Side-chain swaps in a nanobody against a Triparma methyltransferase domain

The target was the methyltransferase small domain-containing protein from Triparma.

Target sequence: MPKLSPSSYALQLSAASTLTKTLRCNLPTLSHFNYIDYSNFYEPSDDTFLMCDALSLDMPSHSPKRILELGSGSGCNIVHAACLCSPESCFALDVNPLAVEATLKTWEANEIEGVEFTVHRSDLLGKGTEAWWPSIDCVIFNPPYVPTPDEEVGGEGIEASWAGGEDGRRVIDRALPDIWKLLKVGGVLYMIVVDDNKPLELINKHSEEYGVEGSVLVRRQARNEFLSVLKMVKTR

Starting nanobody, numbered sequentially along the chain: QLQLVESGGGLVQAGGSMRLSCAASRTYHLDSMGWHRQAPGKQRELVAKINSLLIYYADSVKGRFTISRDNTKNTVYLQMNSLKVEDTAVYYCAARRRRGLEDYWGQGTQVTVSS

Backbone model:
Amino acid sequence: MPKLSPSSYALQLSAASTLTKTLRCNLPTLSHFNYIDYSNFYEPSDDTFLMCDALSLDMPSHSPKRILELGSGSGCNIVHAACLCSPESCFALDVNPLAVEATLKTWEANEIEGVEFTVHRSDLLGKGTEAWWPSIDCVIFNPPYVPTPDEEVGGEGIEASWAGGEDGRRVIDRALPDIWKLLKVGGVLYMIVVDDNKPLELINKHSEEYGVEGSVLVRRQARNEFLSVLKMVKTR
Amino acid sequence: QLQLVESGGGLVQAGGSMRLSCAASRTYHLDSMGWHRQAPGKQRELVAKINSLLIYYADSVKGRFTISRDNTKNTVYLQMNSLKVEDTAVYYCAARRRRGLEDYWGQGTQVTVSS
């Protein structure tokens, strides 16, 4: 597959930024959470909302039947996908057991019917996920994309394992190979990145190694950074 | 390394006003910022927090305190009006990175309200 050139990538960024200014979707109900809840799991924020806009824009075009989210947090994105597309099954994974509980609560609060739902604790795609290979139509992934220089990585435990590394790609690089095994041919990954993650390099690496076509779907400035949702399609 | 530096504390008469500031040493990827306080002999408590969706205030400060954030400078402010003696505490700035699980803390600034 031909590599995405820097000039073509720059055109995608500009087009995505322009398009994103016109996007505003309704969010799922989140009123069941209070301030104390948000000290226990990742609070919905600009990245969460950009992902909801991306899903509203693009998911109807392929209507996935089996949807999985990695790092579900509050459950906002997986519940949005379910409400939008009425898939057969949704699966949500989070390393934080309090996020697992929060995701279930959001699912229940939004009164979703006719969709099978599983949520449980996992560090990304654990060893037992081979049963899903290659049956998933869509993966949603809001990774820990923040760069974390080595001198800031301290201690042991779950927080250290989720540190983003120098380019913020440590967790992304660990997850993507397993995501490609999970997806059917034609399956889609939606993933949040920031410019520090060097998304052009990421797209071209996975195009060469895995036959994945990547593009910038939406892009929005949030405070001092630009957030993007990449759409990555497994072509073979 | 992310560092949070508080400023603006000091001594003030009851009924007066004071503004606290907290600057983050890195300017991007912060999600939420807020203020906690710890009075002598008490547990640390959340006073106010701000992110892109929500502002939170403790009941004891609603209507008197206002949190704001300068997104271009990664600086959060706490405007404290109608101060009471019971507002006397060390005030700590806190922040969390996007997709982060860990809070980062400043060293604190003393606020003393005299009667």

All structures and outcomes described here were predicted rather than measured, and real binding may differ.

The first design carried Asn51Glu, and predicted binding was reduced. In the starting nanobody, Asn51 of CDR2 formed a hydrogen bond to target Glu43. The variant could not be placed reliably on the target, but a second carboxylate beside Glu43 would plausibly have been repelled. The starting sequence remained the working design.

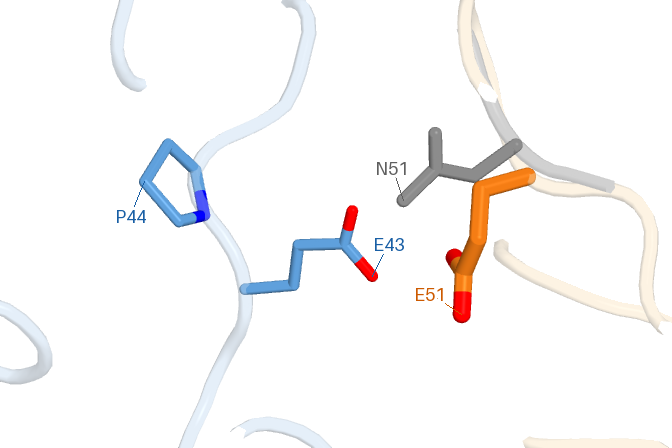
Asn51Glu near target Glu43 and Pro44, with the old side chain in gray, the new one in orange and target residues in blue. Only one of the repeated predictions is pictured each time, with dashes for its possible hydrogen bonds; the text goes by what most predictions agree on, which may be fewer bonds.

Leu54Ile, also in CDR2, was predicted to be tolerated, with little change either way. The leucine only grazed target Glu43, so its exact shape may have mattered little in this setting. The isoleucine's contacts were uncertain, and the swap was not kept.

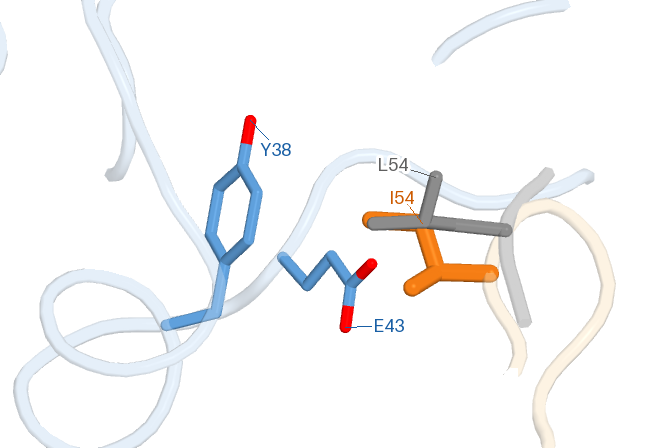
Leu54Ile with target Tyr38 and Glu43.

In CDR1, Leu30Phe was expected to hurt. Binder Leu30 hydrogen-bonded to target Arg223 through its backbone, which phenylalanine could in principle also do. With no dependable model of the new complex, the contacts did not explain the loss. Leucine stayed.

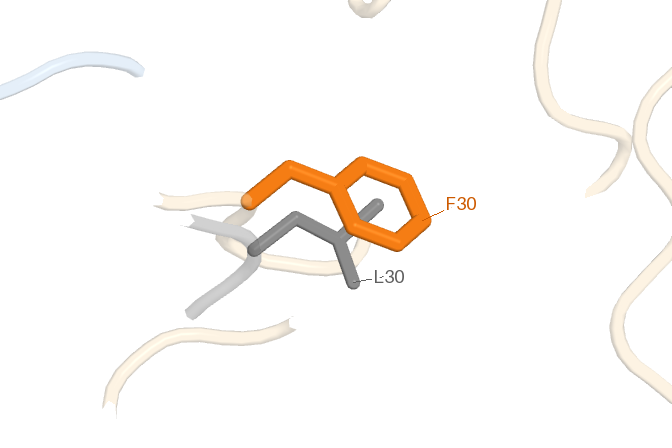
Leu30Phe in the binder, with no target residue near enough to be drawn.

Tyr28Trp left predicted binding essentially unchanged. This CDR1 tyrosine lay at the fringe of the interface, in faint contact with target Pro147, Asp196 and Glu225. Where the larger ring would sit was unclear, and the working design kept its tyrosine.

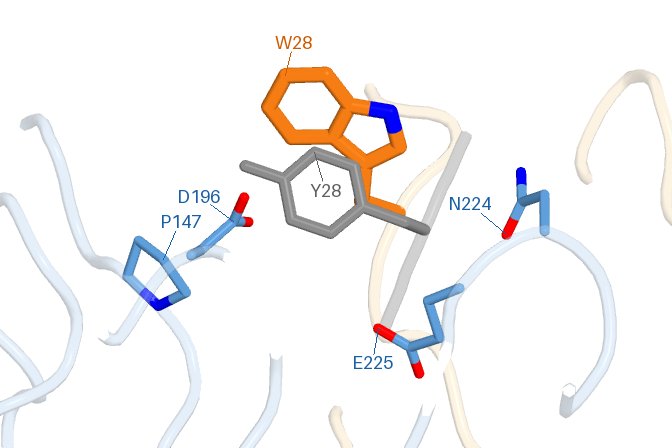
Tyr28Trp with target Pro147, Asp196, Asn224 and Glu225.

At the neighboring position, His29Tyr improved predicted binding. The histidine lay against target Val146, Pro147, Val194 and Glu225, with side-chain hydrogen bonds to Asp196 and Glu225 and a backbone bond to Glu225. Tyrosine preserved the packing and the bond to Asp196, although the bonds to Glu225 were absent from this model and binder Gln1 no longer rested on target Glu152. The gain may therefore have come from a larger, less polar ring fitting the valine and proline surface better while still reaching the aspartate. This became the working design.

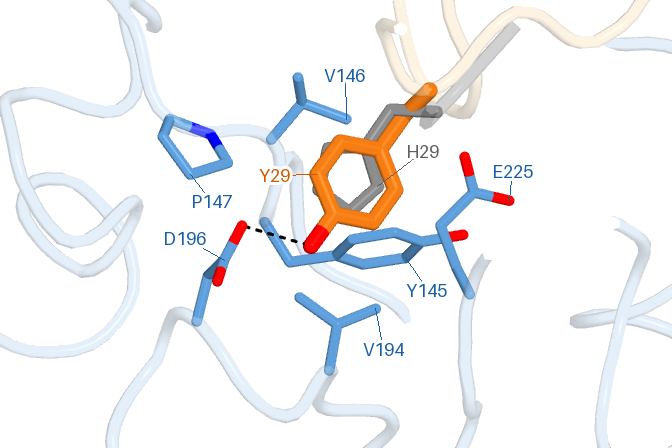
His29Tyr among target Val146, Pro147, Val194, Asp196 and Glu225.

Arg98Gly, in CDR3, was predicted to be damaging. The arginine had leaned on target Tyr145 and formed a salt bridge with Glu225, despite lying near the target's positively charged Arg223. Glycine can supply neither interaction and also makes a loop more flexible. Either effect could account for the result, though no trustworthy structure emerged for the variant. Arginine was retained.

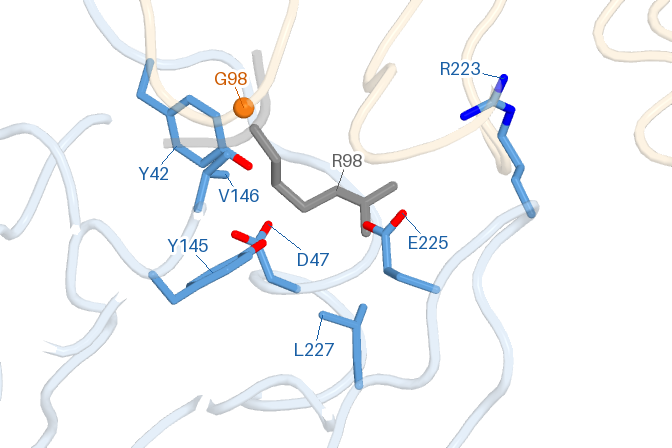
Arg98Gly with target Tyr42, Asp47, Tyr145, Arg223 and Glu225.

With Arg96Trp, in the same loop, predicted binding was reduced. Arg96 made only glancing contact with target Tyr38, Ser39 and Phe41, and the tryptophan design had no well-defined binding arrangement. The contacts thus offered no clear cause, and the swap was dropped.

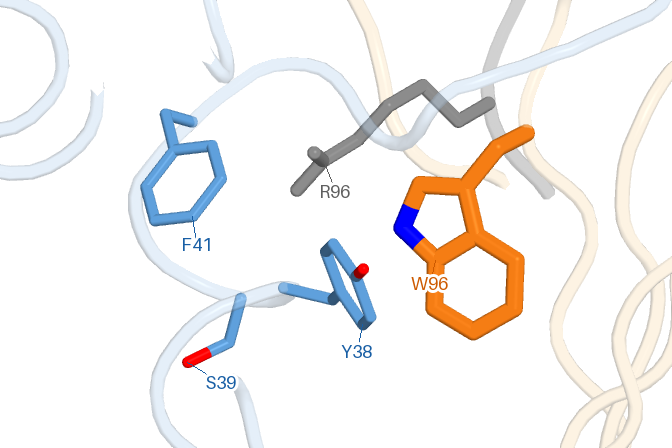
Arg96Trp beside target Tyr38, Ser39 and Phe41.

Ser52Tyr, in CDR2, was expected to make little difference. The serine's hydrogen bond to target Asp46 gave way to ring packing against Asp46 and Phe49. Elsewhere, binder Arg98 gained a hydrogen bond to target Tyr145 and contact with Val146, while binder Asp31 came close to the like charge of target Asp46. Gains and costs appeared to cancel, and serine stayed.

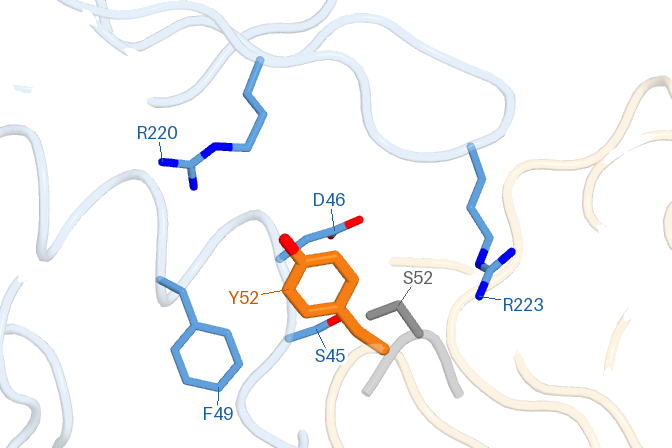
Ser52Tyr with target Ser45, Asp46, Phe49 and Arg223.

Gly100Ser was predicted to be advantageous. This CDR3 glycine had no consistent partner, and the serine merely brushed target Tyr42. However, binder Arg99 gained a salt bridge to target Asp47, and binder Tyr28 a hydrogen bond to the backbone of target Pro147. The benefit may have been indirect, with the less flexible serine steadying the loop. The swap joined Tyr29 in the working design.

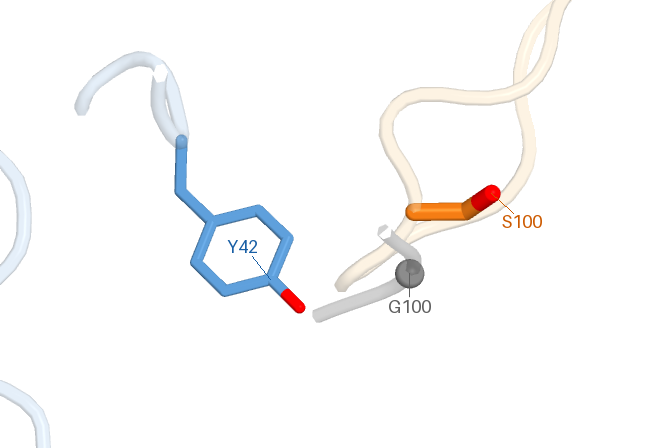
Gly100Ser next to target Tyr42.

Asn51Ser improved predicted binding by a large margin. Serine held the same hydrogen bond to target Glu43 as asparagine had, and the gains appeared in its CDR2 neighbors: Ser52 added a hydrogen bond to target Arg223, and Leu53 settled against target Tyr38 and Glu43. The newly acquired bonds of binder Tyr28 and Arg99 disappeared. A shorter, neutral donor probably let the loop sit closer to the target, a reading consistent with the poor showing of the longer, charged glutamate. Ser51 was carried forward.

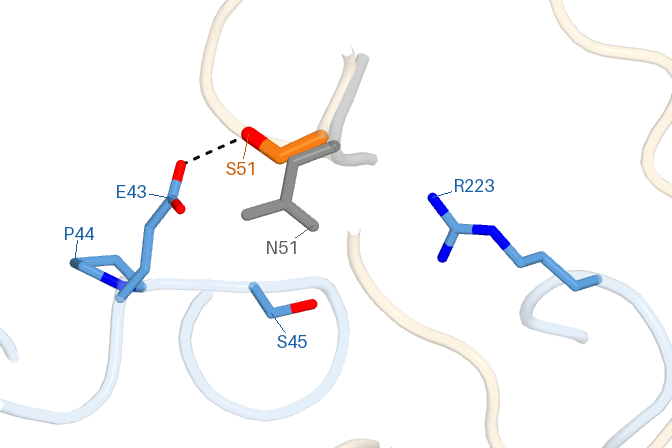
Asn51Ser with target Glu43, Pro44, Ser45 and Arg223.

On this working design, Leu30Asp was expected to hurt. Binder Leu30 now had only slight contact with target Arg223, whereas aspartate formed a salt bridge with it. Yet binder Asp31 lost its backbone hydrogen bond to that arginine and approached the negative charge of target Glu43. Also lost were the backbone bond from binder Tyr29 to target Glu225, present again in the working design, and the bond from binder Arg99 to the backbone of target Pro143. The new ion pair seemingly did not repay these disturbances. Since phenylalanine had also fared poorly, leucine may have served to support the shape of CDR1, and it was kept.

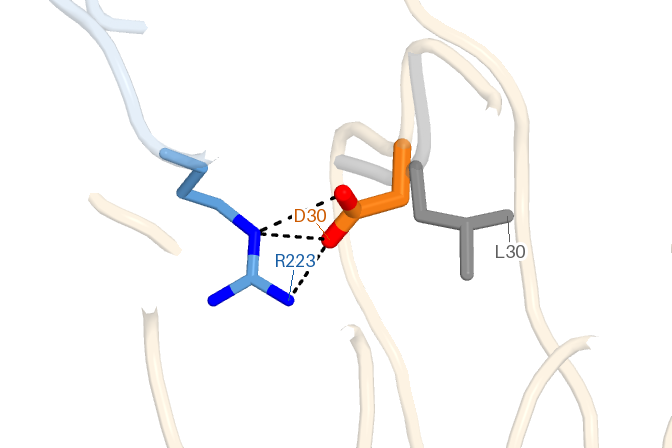
Binder swap Leu30Asp beside target Arg223.

Predicted binding fell with Leu53Tyr. The leucine had nestled among target Tyr38, Glu43, Pro44 and Phe49. Of these, tyrosine kept only Phe49, reaching instead to the target's own Leu30. Binder Ser52 also exchanged its hydrogen bonds to target Asp46 and Arg223 for one to Ser45. The ring was probably too long for the hollow that leucine occupied, and the swap was set aside.

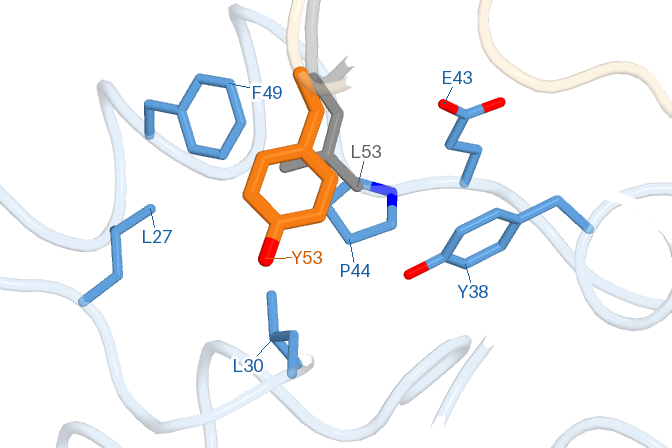
Leu53Tyr among target Leu30, Tyr38, Glu43, Pro44 and Phe49.

Leu54Ile was tried again, now on the updated working design, and was predicted to be damaging. Leu54 had come to rest against target Tyr38, whereas isoleucine only skimmed Glu43. Binder Ser52 gained a hydrogen bond to target Ser45, but binder Tyr29 and Arg99 lost their bonds to target Glu225 and Pro143, respectively. The earlier tolerance suggested that side-chain branching began to matter once this position had a packing partner. Leucine remained.

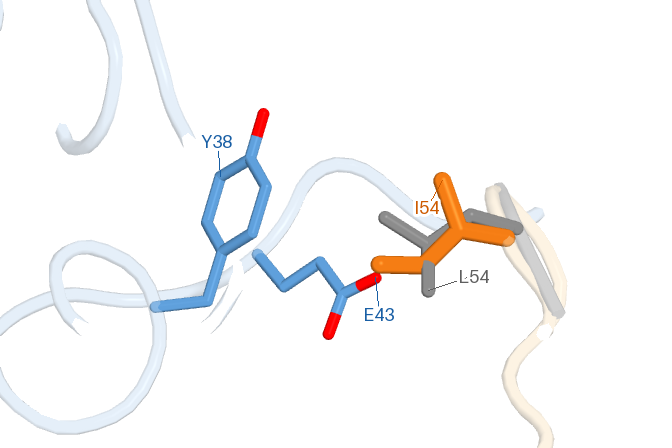
Leu54Ile alongside target Tyr38 and Glu43.

Ser52Trp sharply reduced predicted binding. Serine had hydrogen-bonded to target Asp46 and Arg223 while touching Phe49. Tryptophan spread over these residues and bonded to target Ser45, but gave up the serine's hydrogen bonds. The backbone bonds from binder Tyr29 to target Glu225 and from binder Asp31 to target Arg223 also vanished, as did the contact of binder Leu53 with target Glu43. The bulky indole may have wedged the surfaces apart. The tyrosine tolerated here earlier was smaller, and was tested before Ser51 was in place. Tryptophan was not adopted.

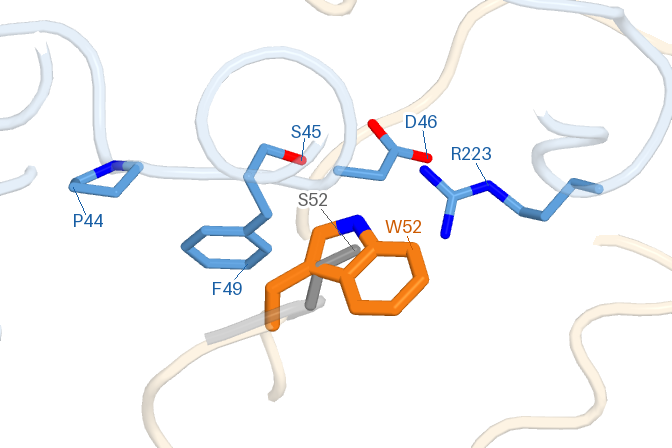
Ser52Trp with target Ser45, Asp46, Phe49 and Arg223.

The best design overall was His29Tyr + Asn51Ser + Gly100Ser. Its predicted binding was greatly improved over the start, and its interface was modelled with confidence.

Final sequence: QLQLVESGGGLVQAGGSMRLSCAASRTYYLDSMGWHRQAPGKQRELVAKISSLLIYYADSVKGRFTISRDNTKNTVYLQMNSLKVEDTAVYYCAARRRRSLEDYWGQGTQVTVSS

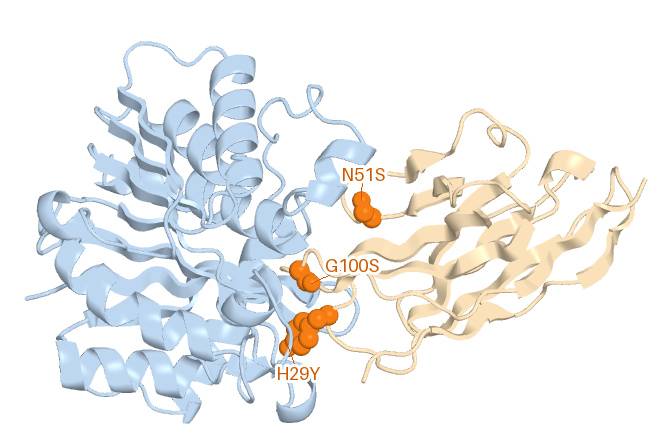
The final complex, with the target in pale blue, the binder in pale orange and the side chains changed by His29Tyr + Asn51Ser + Gly100Ser as orange spheres.

Against this target, the predictions favored a binder that engaged with all three loops. In CDR1, they preferred tyrosine at position 29, covering target Val146, Pro147 and Val194 and bonding to Asp196, with leucine retained at binder position 30. In CDR2, they favored small hydroxyl side chains at 51 and 52, bonding to target Glu43, Asp46 and Arg223, followed by leucines at 53 and 54 for the patch around target Tyr38 and Phe49. In CDR3, they favored serine at 100 and keeping Arg96 and Arg98, which in the final model engaged the backbone of target Tyr38 and the charge of Glu225, respectively. Binder Arg97 paired with target Glu152, and binder Arg99 lay along target Tyr42 and Asn142 to Tyr145, though neither was varied.

The predictions disfavored acidic side chains at binder positions 30 and 51, glycine at 98, isoleucine at 54 once that position was packed, and the aromatic rings tried at 30, 53 and 96. Tryptophan at 52 was the most costly. A new salt bridge or broader contact was not expected to help when it came at the expense of the surrounding backbone hydrogen bonds.